# Side-chain swaps in a minibinder against a YhcG N-terminal domain protein

The target was a YhcG N-terminal domain-containing protein from Enterobacteriaceae, and the sequence used may represent one domain of it. Its site was mostly helical, with nonpolar side chains, several arginines and short stretches of loop.

Target sequence: MTTPTSLQDADDYQQIHNGIVRLLDTARTETVRSINALMTATYWEIGRRIVEFEQGGESRAAYGAQLIERLSVDLNQRYKRGFSMVNIRQMRMFYLYFQQIEIQQTLSGESQNLIQLAKTFPLPWSAYVRLLSVKNADARTFL

Starting minibinder, 72 residues: NVLAELDIILEQFEDQLPPEVMRALRAYARELDRQGWTVSEAIVEILQALADYFGIDDAEEEEERRRRRRRR

A model of the two together, with the target as the first chain:
């Protein structure tokens, strides 16, 4: 054991250093959570628009898989990632599972509606994808 | 207006980003507006840019990592 004063000085410095690091890490974690919630809200909105287009008539309903395929191609040309056919189907299913929220989305401009919607979905999109995997197994005959 | 709607989103992060990054994102927002992007399209693009800056994986990448961990 070294001198207690020398160890205490190093330990005191480590405590303030670790406290500052934890504070900075906490701020980063909350920012990441906010981005994830907003992204999840956009995916809900995309799912809503797909479902509403399909419900706009029987000819639109016949576009089912073709609509999602066309969206995947077009959205991947416009955006860097995240619009595989699988992921877009999950957005559609996500909306169907959480339909009760549509009233909130008409209150304000699109960004304010998105911010409000994000408060409903605090988890990252990947967590809701896993939840949908369980529900998809239970709803297999539905699809 | 695209610029007004994107500014509402970006304001959520103004205190978490360096001013030079905020200026770059606002310039990008102006470019998206010039190119004729809709509000919805521009929001998705801005959120993806923010996710890239903070190193956030998308759901497909995260699901693959979880699948690989479970198989081990």
């Amino acid at each position: 054991m070294t001198t207690p004063t020398s160890l205490q000085d190093a330990d005191d410095y480590q405590q303030i250093h670790n406290g500052i690091v934890r504070l900075l890490d906490t701020a980063r974690t909350e920012t990441v959570r906010s981005i994830n919630a907003l992204m999840t809200a956009t995916y809900w909105e995309i799912g809503r628009r797909i479902v509403e287009f399909e419900q706009g008539g029987e000819s639109r309903a016949a576009y089912g898989a073709q609509l999602i395929e066309r969206l995947s191609v077009d959205l991947n040309q416009r955006y860097k990632r995240g619009f595989s056919m699988v992921n877009i189907r999950q957005m559609r299913m996500f909306y169907l599972y959480f339909q009760q929220i549509e009233i909130q989305q008409t209150l304000s401009g699109e960004s304010q509606n998105l911010i409000q919607l994000a408060k409903t979905f605090p988890l990252p999109w990947s967590a809701y994808v896993r939840l949908l995997s369980v529900k998809n197994a239970d709803a297999r005959t539905f699809l | 207006n695209v610029l007004a709607e994107l500014d509402i989103i970006l304001e959520q992060f103004e205190d978490q980003l360096p001013p030079e990054v905020m200026r770059a994102l606002r310039a990008y927002a102006r470019e998206l507006d010039r190119q004729g992007w809709t509000v919805s399209e521009a929001i998705v693009e801005i959120l993806q840019a923010l996710a890239d800056y903070f190193g956030i994986d998308d759901a497909e990448e995260e699901e693959e990592r979880r699948r690989r961990r479970r198989r081990r």

The site included a long target helix bearing Arg28 to Arg49, a helix end and loop from Arg78 to Ser84, the segment from Gly109 to Ile115, and a patch around Trp125. Each design applied one or more swaps to the binder that was the running best. All structures were computed, and every effect came from comparing predicted interfaces, with nothing measured experimentally.

## Along binder helices 1 and 3

D52Y+A59L looked, in prediction, about equal to the starting design, which remained the running best. Binder Asp52 in helix 3 had formed salt bridges with target Lys80 and Arg81, whereas tyrosine found no steady partner. In helix 4, leucine only grazed target Trp125 and Ser126, where Ala59 had rested. The contacts did not explain why these losses carried no net cost.

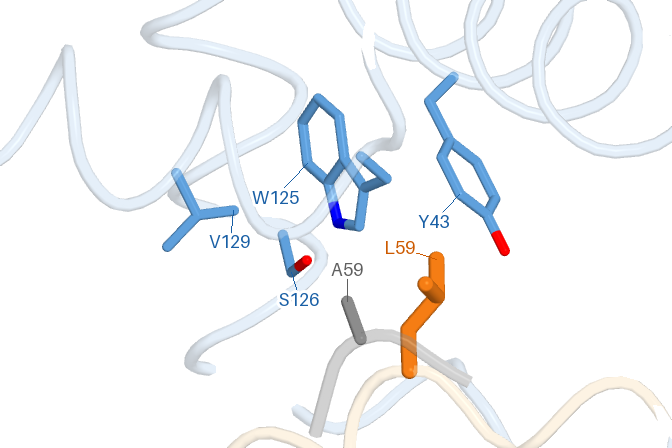
A59L is shown with target Tyr43, Trp125, Ser126 and Val129, with the old side chain gray, the new one orange and target residues blue. Only one of the repeated predictions is pictured each time, with dashes for its possible hydrogen bonds; only those that persist from model to model count as bonds in the text.

The binder bearing V44I was predicted to outperform the running best and replaced it. Binder Ile44 in helix 3 met the same target residues as valine had: Thr42, Tyr79 and Phe83. Neighboring Ile43 gained contact with target Ser111. Isoleucine keeps valine's branched shape and adds a carbon, which probably filled this largely aromatic recess more completely.

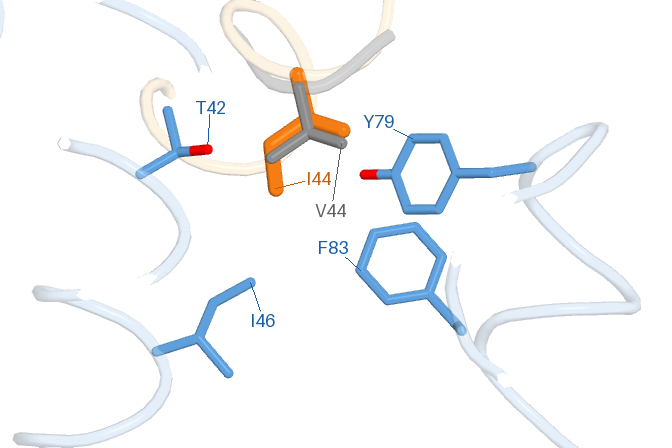
V44I is shown among target Thr42, Ile46, Tyr79 and Phe83.

Modelling F13V suggested poorer binding, and the swap was dropped. Binder Phe13 in helix 1 had spanned target Thr31, Ser34, Ile35 and Leu38, but valine reached only Thr31 and Ile35. Other contacts shifted in both directions. The large ring probably covered successive turns of the target helix in a way that a short side chain could not.

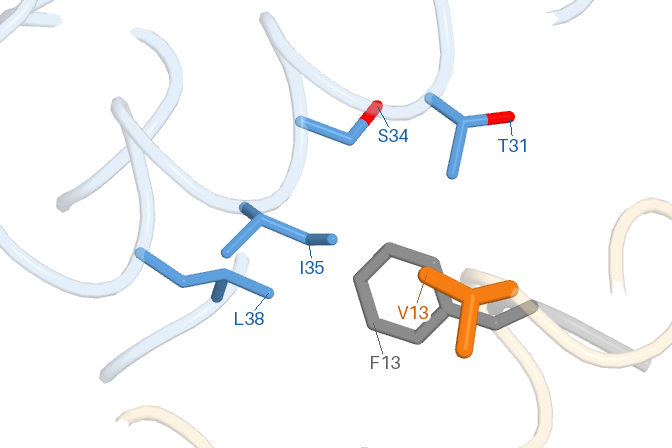
F13V is shown beside target Thr31, Ser34, Ile35 and Leu38.

Predicted engagement of the target by the E45N+Q48A variant waned sharply, and neither swap was kept. In helix 3, binder Glu45 had lain against target Tyr79, and Gln48 had hydrogen-bonded to the backbone of target Arg81. The variant could not be placed reliably, so its contacts were unknown and the loss could not be assigned to either swap.

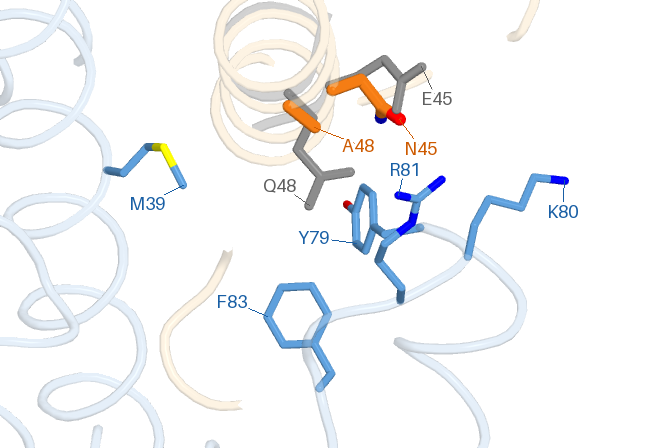
E45N+Q48A is shown with target Met39, Tyr79, Lys80, Arg81 and Phe83.

Q16E weakened predicted binding and was discarded. Like the original glutamine in helix 1, binder Glu16 touched target Thr31, and it even added a hydrogen bond there, while distant Ala59 lost contact with target Trp125. The cost of partly shielding a charge from water may have outweighed the new bond.

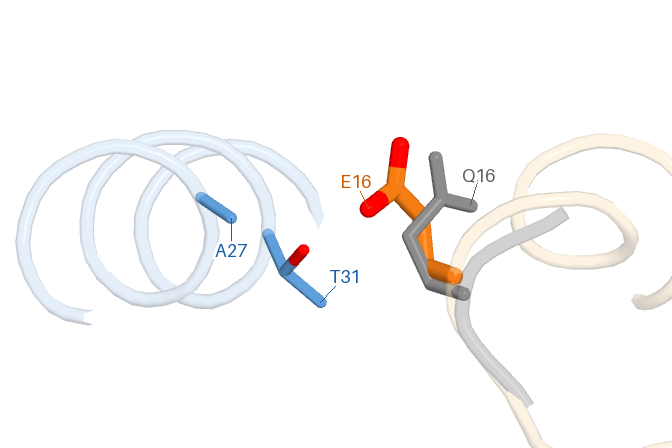
Q16E is shown near target Ala27 and Thr31.

Following F54E, the complex was predicted to be far less stable, and the running best stood. Binder Phe54 in helix 3 had nestled against target Arg28, Thr31 and Ile35, with its backbone hydrogen-bonded to Arg28. No dependable arrangement emerged for the variant. Despite the nearby arginine, a carboxylate was probably a poor substitute for a ring covering nonpolar surface.

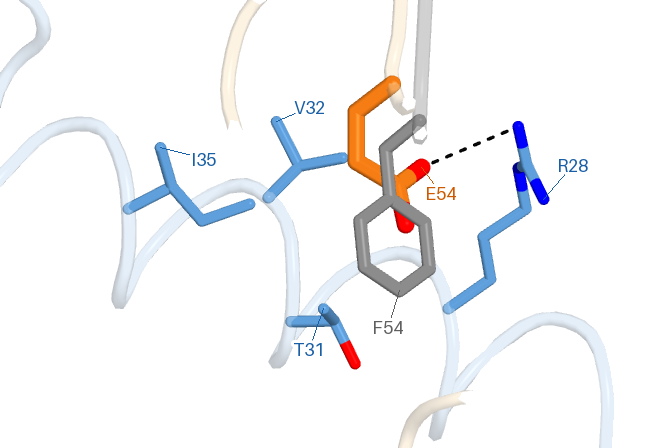
F54E is shown with target Arg28, Thr31, Val32 and Ile35.

## The target's Arg78 to Ser84 segment and neighboring helices

The Q48L+E60D design looked like an improvement in prediction and became the running best, retaining V44I. Binder residue 48 exchanged its hydrogen bond to the target Arg81 backbone for nonpolar contact with Tyr79. In helix 4, Asp60 kept glutamate's hydrogen bonds to the side chain and backbone of target Ser84, and its close contact moved from Gly82 to Ser84. Elsewhere, binder Gln16 gained a hydrogen bond to target Thr31, and Ala59 drew away from target Trp125 and Ser126. Either leucine against the aromatic ring or a shorter, less flexible acid at the loop could have supplied the gain.

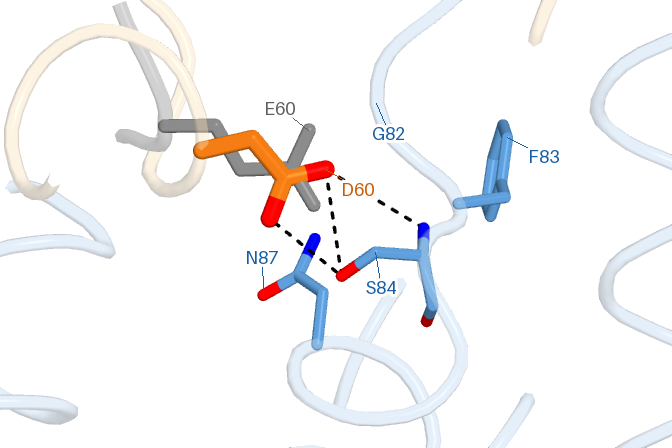
E60D is shown beside target Gly82, Phe83, Ser84 and Asn87.

The binder bearing L6N+L47V+I56V was predicted to fall far short of the running best and was set aside. Binder residue 6 stayed at the margin of target Ser111, Val47 still met target Leu38 and Met39, and loop residue Val56 kept target Val32 and Ile35 but lost Asn36. The Gln16 hydrogen bond also disappeared, as did packing of binder Ile44 and Phe54 against target Phe83 and Arg28, respectively. Smaller nonpolar side chains may have loosened the interface, although no swap was isolated.

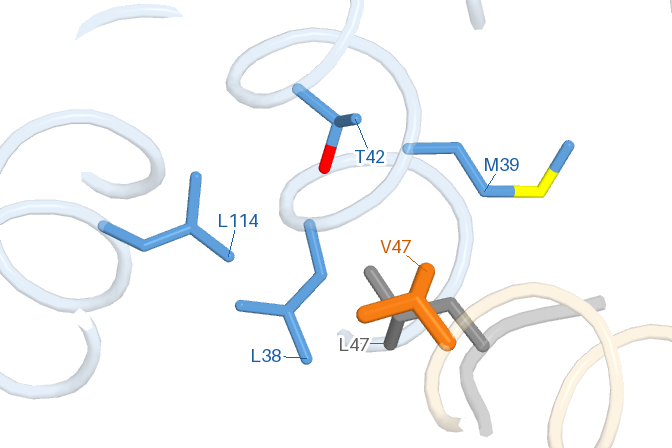
L47V is shown with target Leu38, Met39, Thr42 and Leu114.

Modelling S40R+I43Y+R66Q suggested much poorer binding, and none of the swaps was retained. Binder Ser40 in helix 3 had hydrogen-bonded to target Arg49 and Glu110. Binder Ile43 had only brushed target Ser111 and Leu114, as Arg66 had target Arg130. The variant had no trustworthy placement, so crowding by the larger residues at 40 and 43 remained a conjecture.

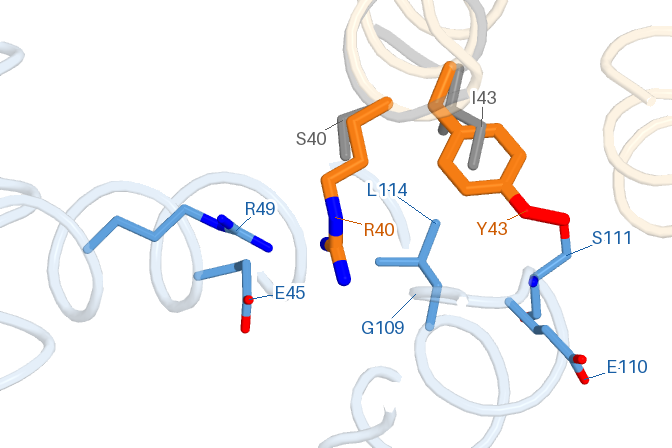
S40R+I43Y is shown with target Arg49, Glu110, Ser111, Leu114 and nearby residues.

Computed engagement of the target by the E41R variant fell steeply, and the swap was rejected. Binder Glu41 in helix 3 had formed a salt bridge with target Arg78 and, through its backbone, a hydrogen bond to Tyr79. The variant's position on the target was uncertain. Reversing the charge probably turned attraction to Arg78 into repulsion.

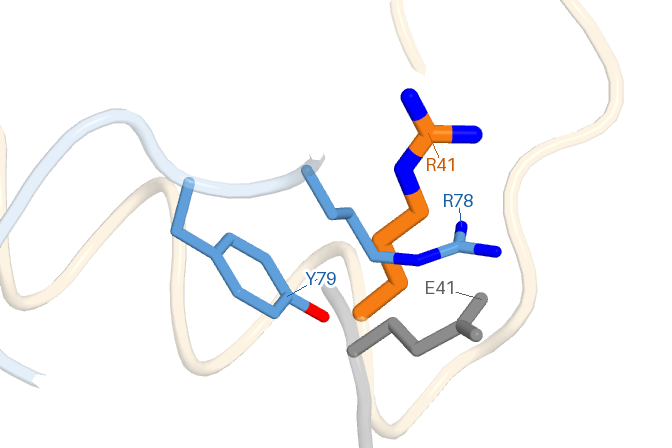
E41R is shown next to target Arg78 and Tyr79.

D60H reduced predicted binding and was not kept. Histidine leaned against target Val86 and gave up the hydrogen bonds that binder Asp60 had made to Ser84. Binder Ala59 regained target Trp125 and Ser126, but this apparently did not compensate for losing a compact hydrogen-bond acceptor at the loop.

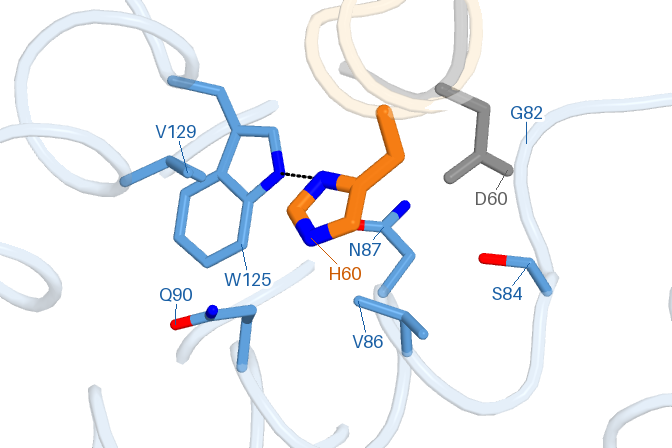
D60H is shown with target Gly82, Ser84, Val86, Asn87 and surrounding residues.

## The target's Gly109 to Ile115 segment and adjoining surface

Following E5D+L48V+A51V, the modelled complex was less stable, and the running best was unchanged. Binder Asp5 in helix 1 preserved glutamate's hydrogen bonds to target Glu110 and Ser111. Binder Val51 reached target Met39, but Val48 only skimmed Tyr79, and Ile44 lost target Phe83. Reduced coverage of these aromatic residues was a plausible cause, though the swaps could not be separated.

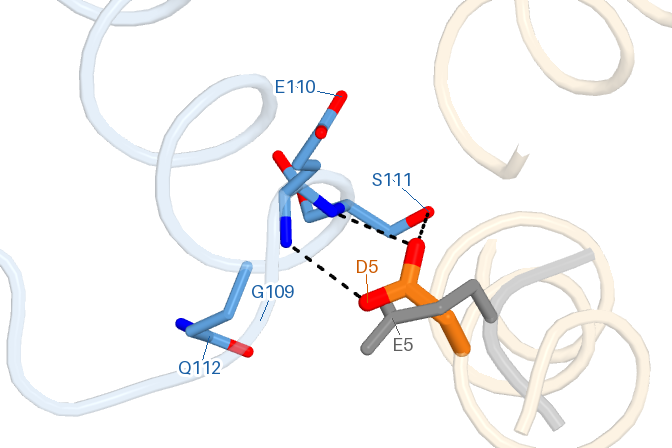
E5D is shown beside target Gly109, Glu110, Ser111 and Gln112.

The Q16M+S40P design looked like a large step backward in prediction and was dropped. Binder Met16 still touched target Thr31 but made no hydrogen bond to it. Binder Pro40 sat against target Glu110 without serine's bonds to Arg49 and Glu110. Both swaps removed polar interactions, and proline can also disturb a helix, so either may have contributed.

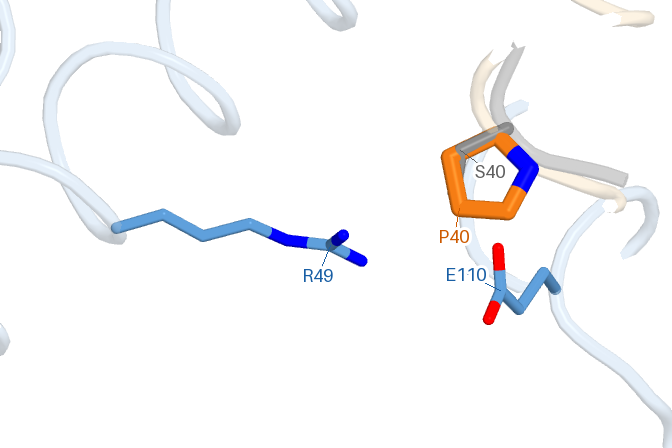
S40P is shown with target Arg49 and Glu110.

The binder bearing I43E+A51G+E62D was predicted to underperform the running best by a wide margin and was discarded. Binder Ile43 had lain loosely by target Ser111 and Leu114, and Ala51 by target Ile35. Binder Glu62 had made a hydrogen bond to target Ser126 and a salt bridge with Arg130. No reliable complex was obtained. A charge beside Leu114, a helix-loosening glycine and a shorter reach at 62 were all possible causes.

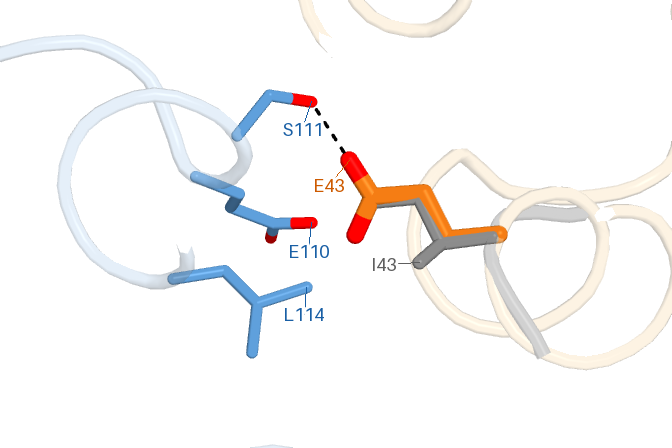
I43E is shown near target Glu110, Ser111 and Leu114.

Modelling E5N+I56H+A59L pointed to poorer binding, and these swaps were also left behind. Binder Asn5 kept the hydrogen bonds to target Glu110 and Ser111 but lost contact with Gly109. Binder His56 kept target Val32, lost Ile35 and Asn36, and bonded through its backbone to Arg81. Binder Leu59 met target Met39, with backbone hydrogen bonds to Tyr43 and Asn87. The new partners suggested a shift at the start of helix 4, which may not have repaid the lost nonpolar contact at Ile35.

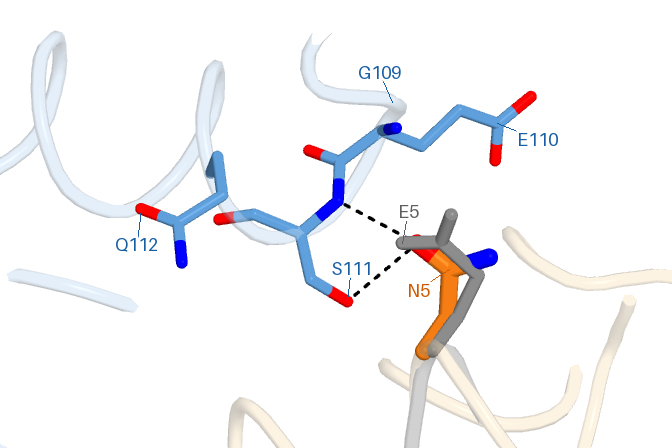
E5N is shown with target Gly109, Glu110, Ser111 and Gln112.

## The binder's Trp37 loop and helices 3 and 4

Predicted engagement of the target by the W37F variant declined greatly, so tryptophan stayed. Binder Trp37, in the loop before helix 3, had lain against target Arg78 and Tyr79, whereas phenylalanine scarcely reached Arg78 and lost Tyr79. An aromatic ring alone seemed insufficient, probably because spanning both residues took the broader indole.

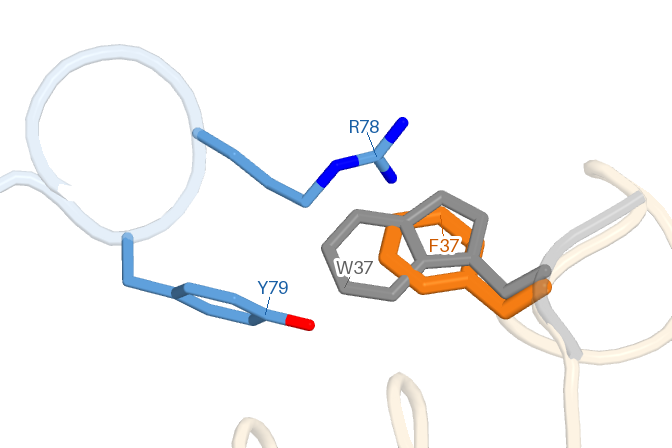
W37F is shown beside target Arg78 and Tyr79.

D60N was predicted to weaken binding and was not adopted. Binder Asn60 kept a hydrogen bond to the target Ser84 side chain but lost the backbone bond and the close fit against that residue. Because asparagine and aspartate are nearly the same size, the result suggested a preference for the carboxylate, whose oxygens can both accept hydrogen bonds.

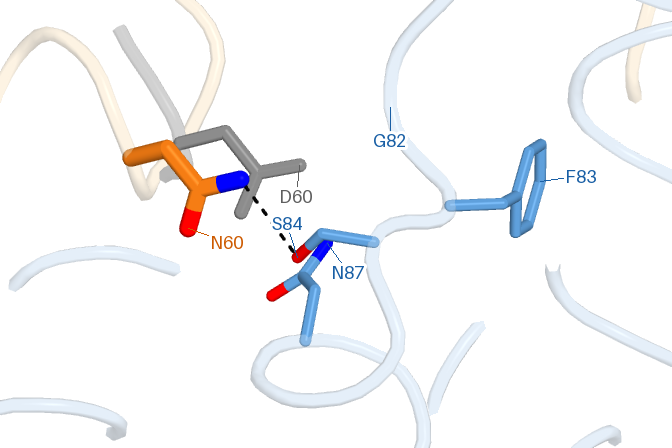
D60N is shown with target Gly82, Phe83, Ser84 and Asn87.

Following A59Q, the complex was predicted to be more stable, and this design became the running best. Binder Ala59 had made only glancing contact with target Asn87, Trp125 and Val129. Glutamine settled against all of them and Ser126, although binder Ile44 lost target Phe83. A long side chain with a polar tip appeared to suit this mixed patch. Leucine had not settled there, but it had been tried only alongside other swaps.

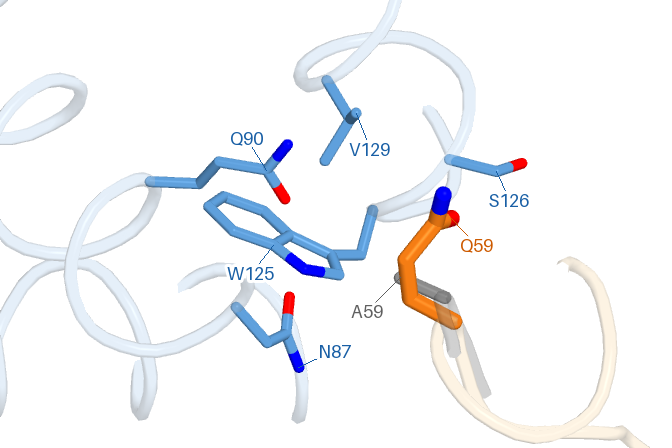
A59Q is shown among target Asn87, Gln90, Trp125, Ser126 and Val129.

The E45A+A51Q+E61Q design looked better in prediction, and its swaps were kept. Binder Ala45 maintained contact with target Tyr79. Binder Gln51 lightly touched target Asn36, Met39 and Arg81 as well as Ile35, and residue 61 stayed at the fringe of Arg81. Binder Ile44 recovered target Phe83, and Ile43 moved from target Ser111 to Leu114. These modest changes did not clearly explain the gain or single out a swap.

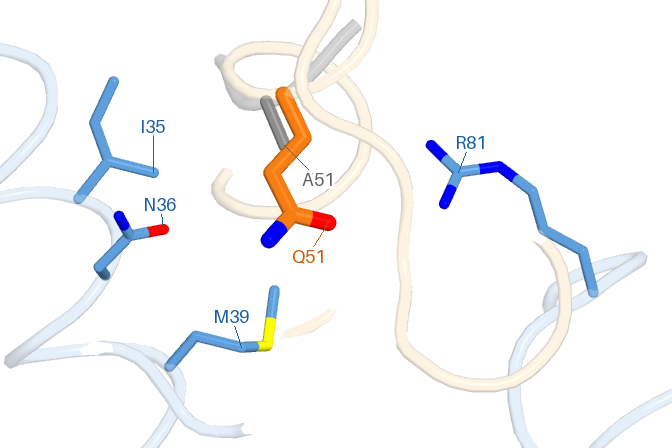
A51Q is shown with target Ile35, Asn36, Met39 and Arg81.

## The whole interface

The overall best design carried V44I+E45A+Q48L+A51Q+A59Q+E60D+E61Q. It was predicted to bind far better than the starting design, and its interface was modelled with confidence.

Final sequence: NVLAELDIILEQFEDQLPPEVMRALRAYARELDRQGWTVSEAIIAILLALQDYFGIDDQDQEEERRRRRRRR

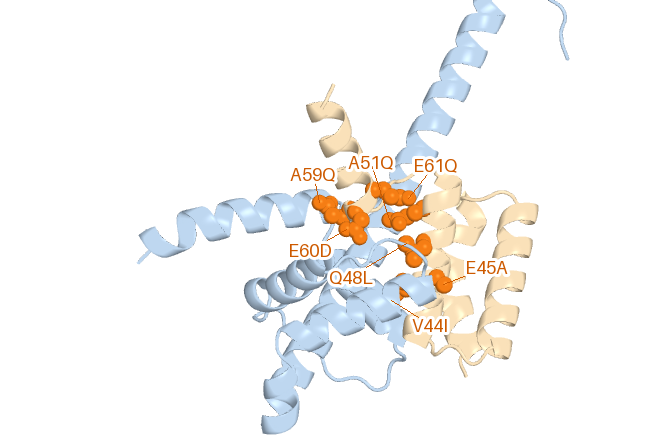
The final complex is shown with the target pale blue, the binder pale orange and the side chains that differ from the start as orange spheres.

The predictions favored a binder with large nonpolar side chains over the target's long helix and around Tyr79. Single swaps supported binder Phe13 and Phe54 against target Thr31 and Ile35, Trp37 across target Arg78 and Tyr79, and Ile44 among target Thr42, Tyr79 and Phe83. Binder Leu47, Leu48 and Ile56 fitted the same pattern, though their evidence came only from combined swaps.

Around this core, the predictions favored closely matched polar groups: binder Glu41 opposite target Arg78, Asp60 at target Ser84, and Gln59 at the target's Trp125 patch. With less certainty, they also favored a small hydrogen-bonding serine at 40, beside target Arg49 and Glu110. Binder positions 45 and 61 did not need an acid, and 51 accommodated glutamine.

The swaps to avoid, according to the predictions, were smaller side chains at 13 and 37, an acid at 16 or 54, a positive charge at 41, and loss of the carboxylate at 60.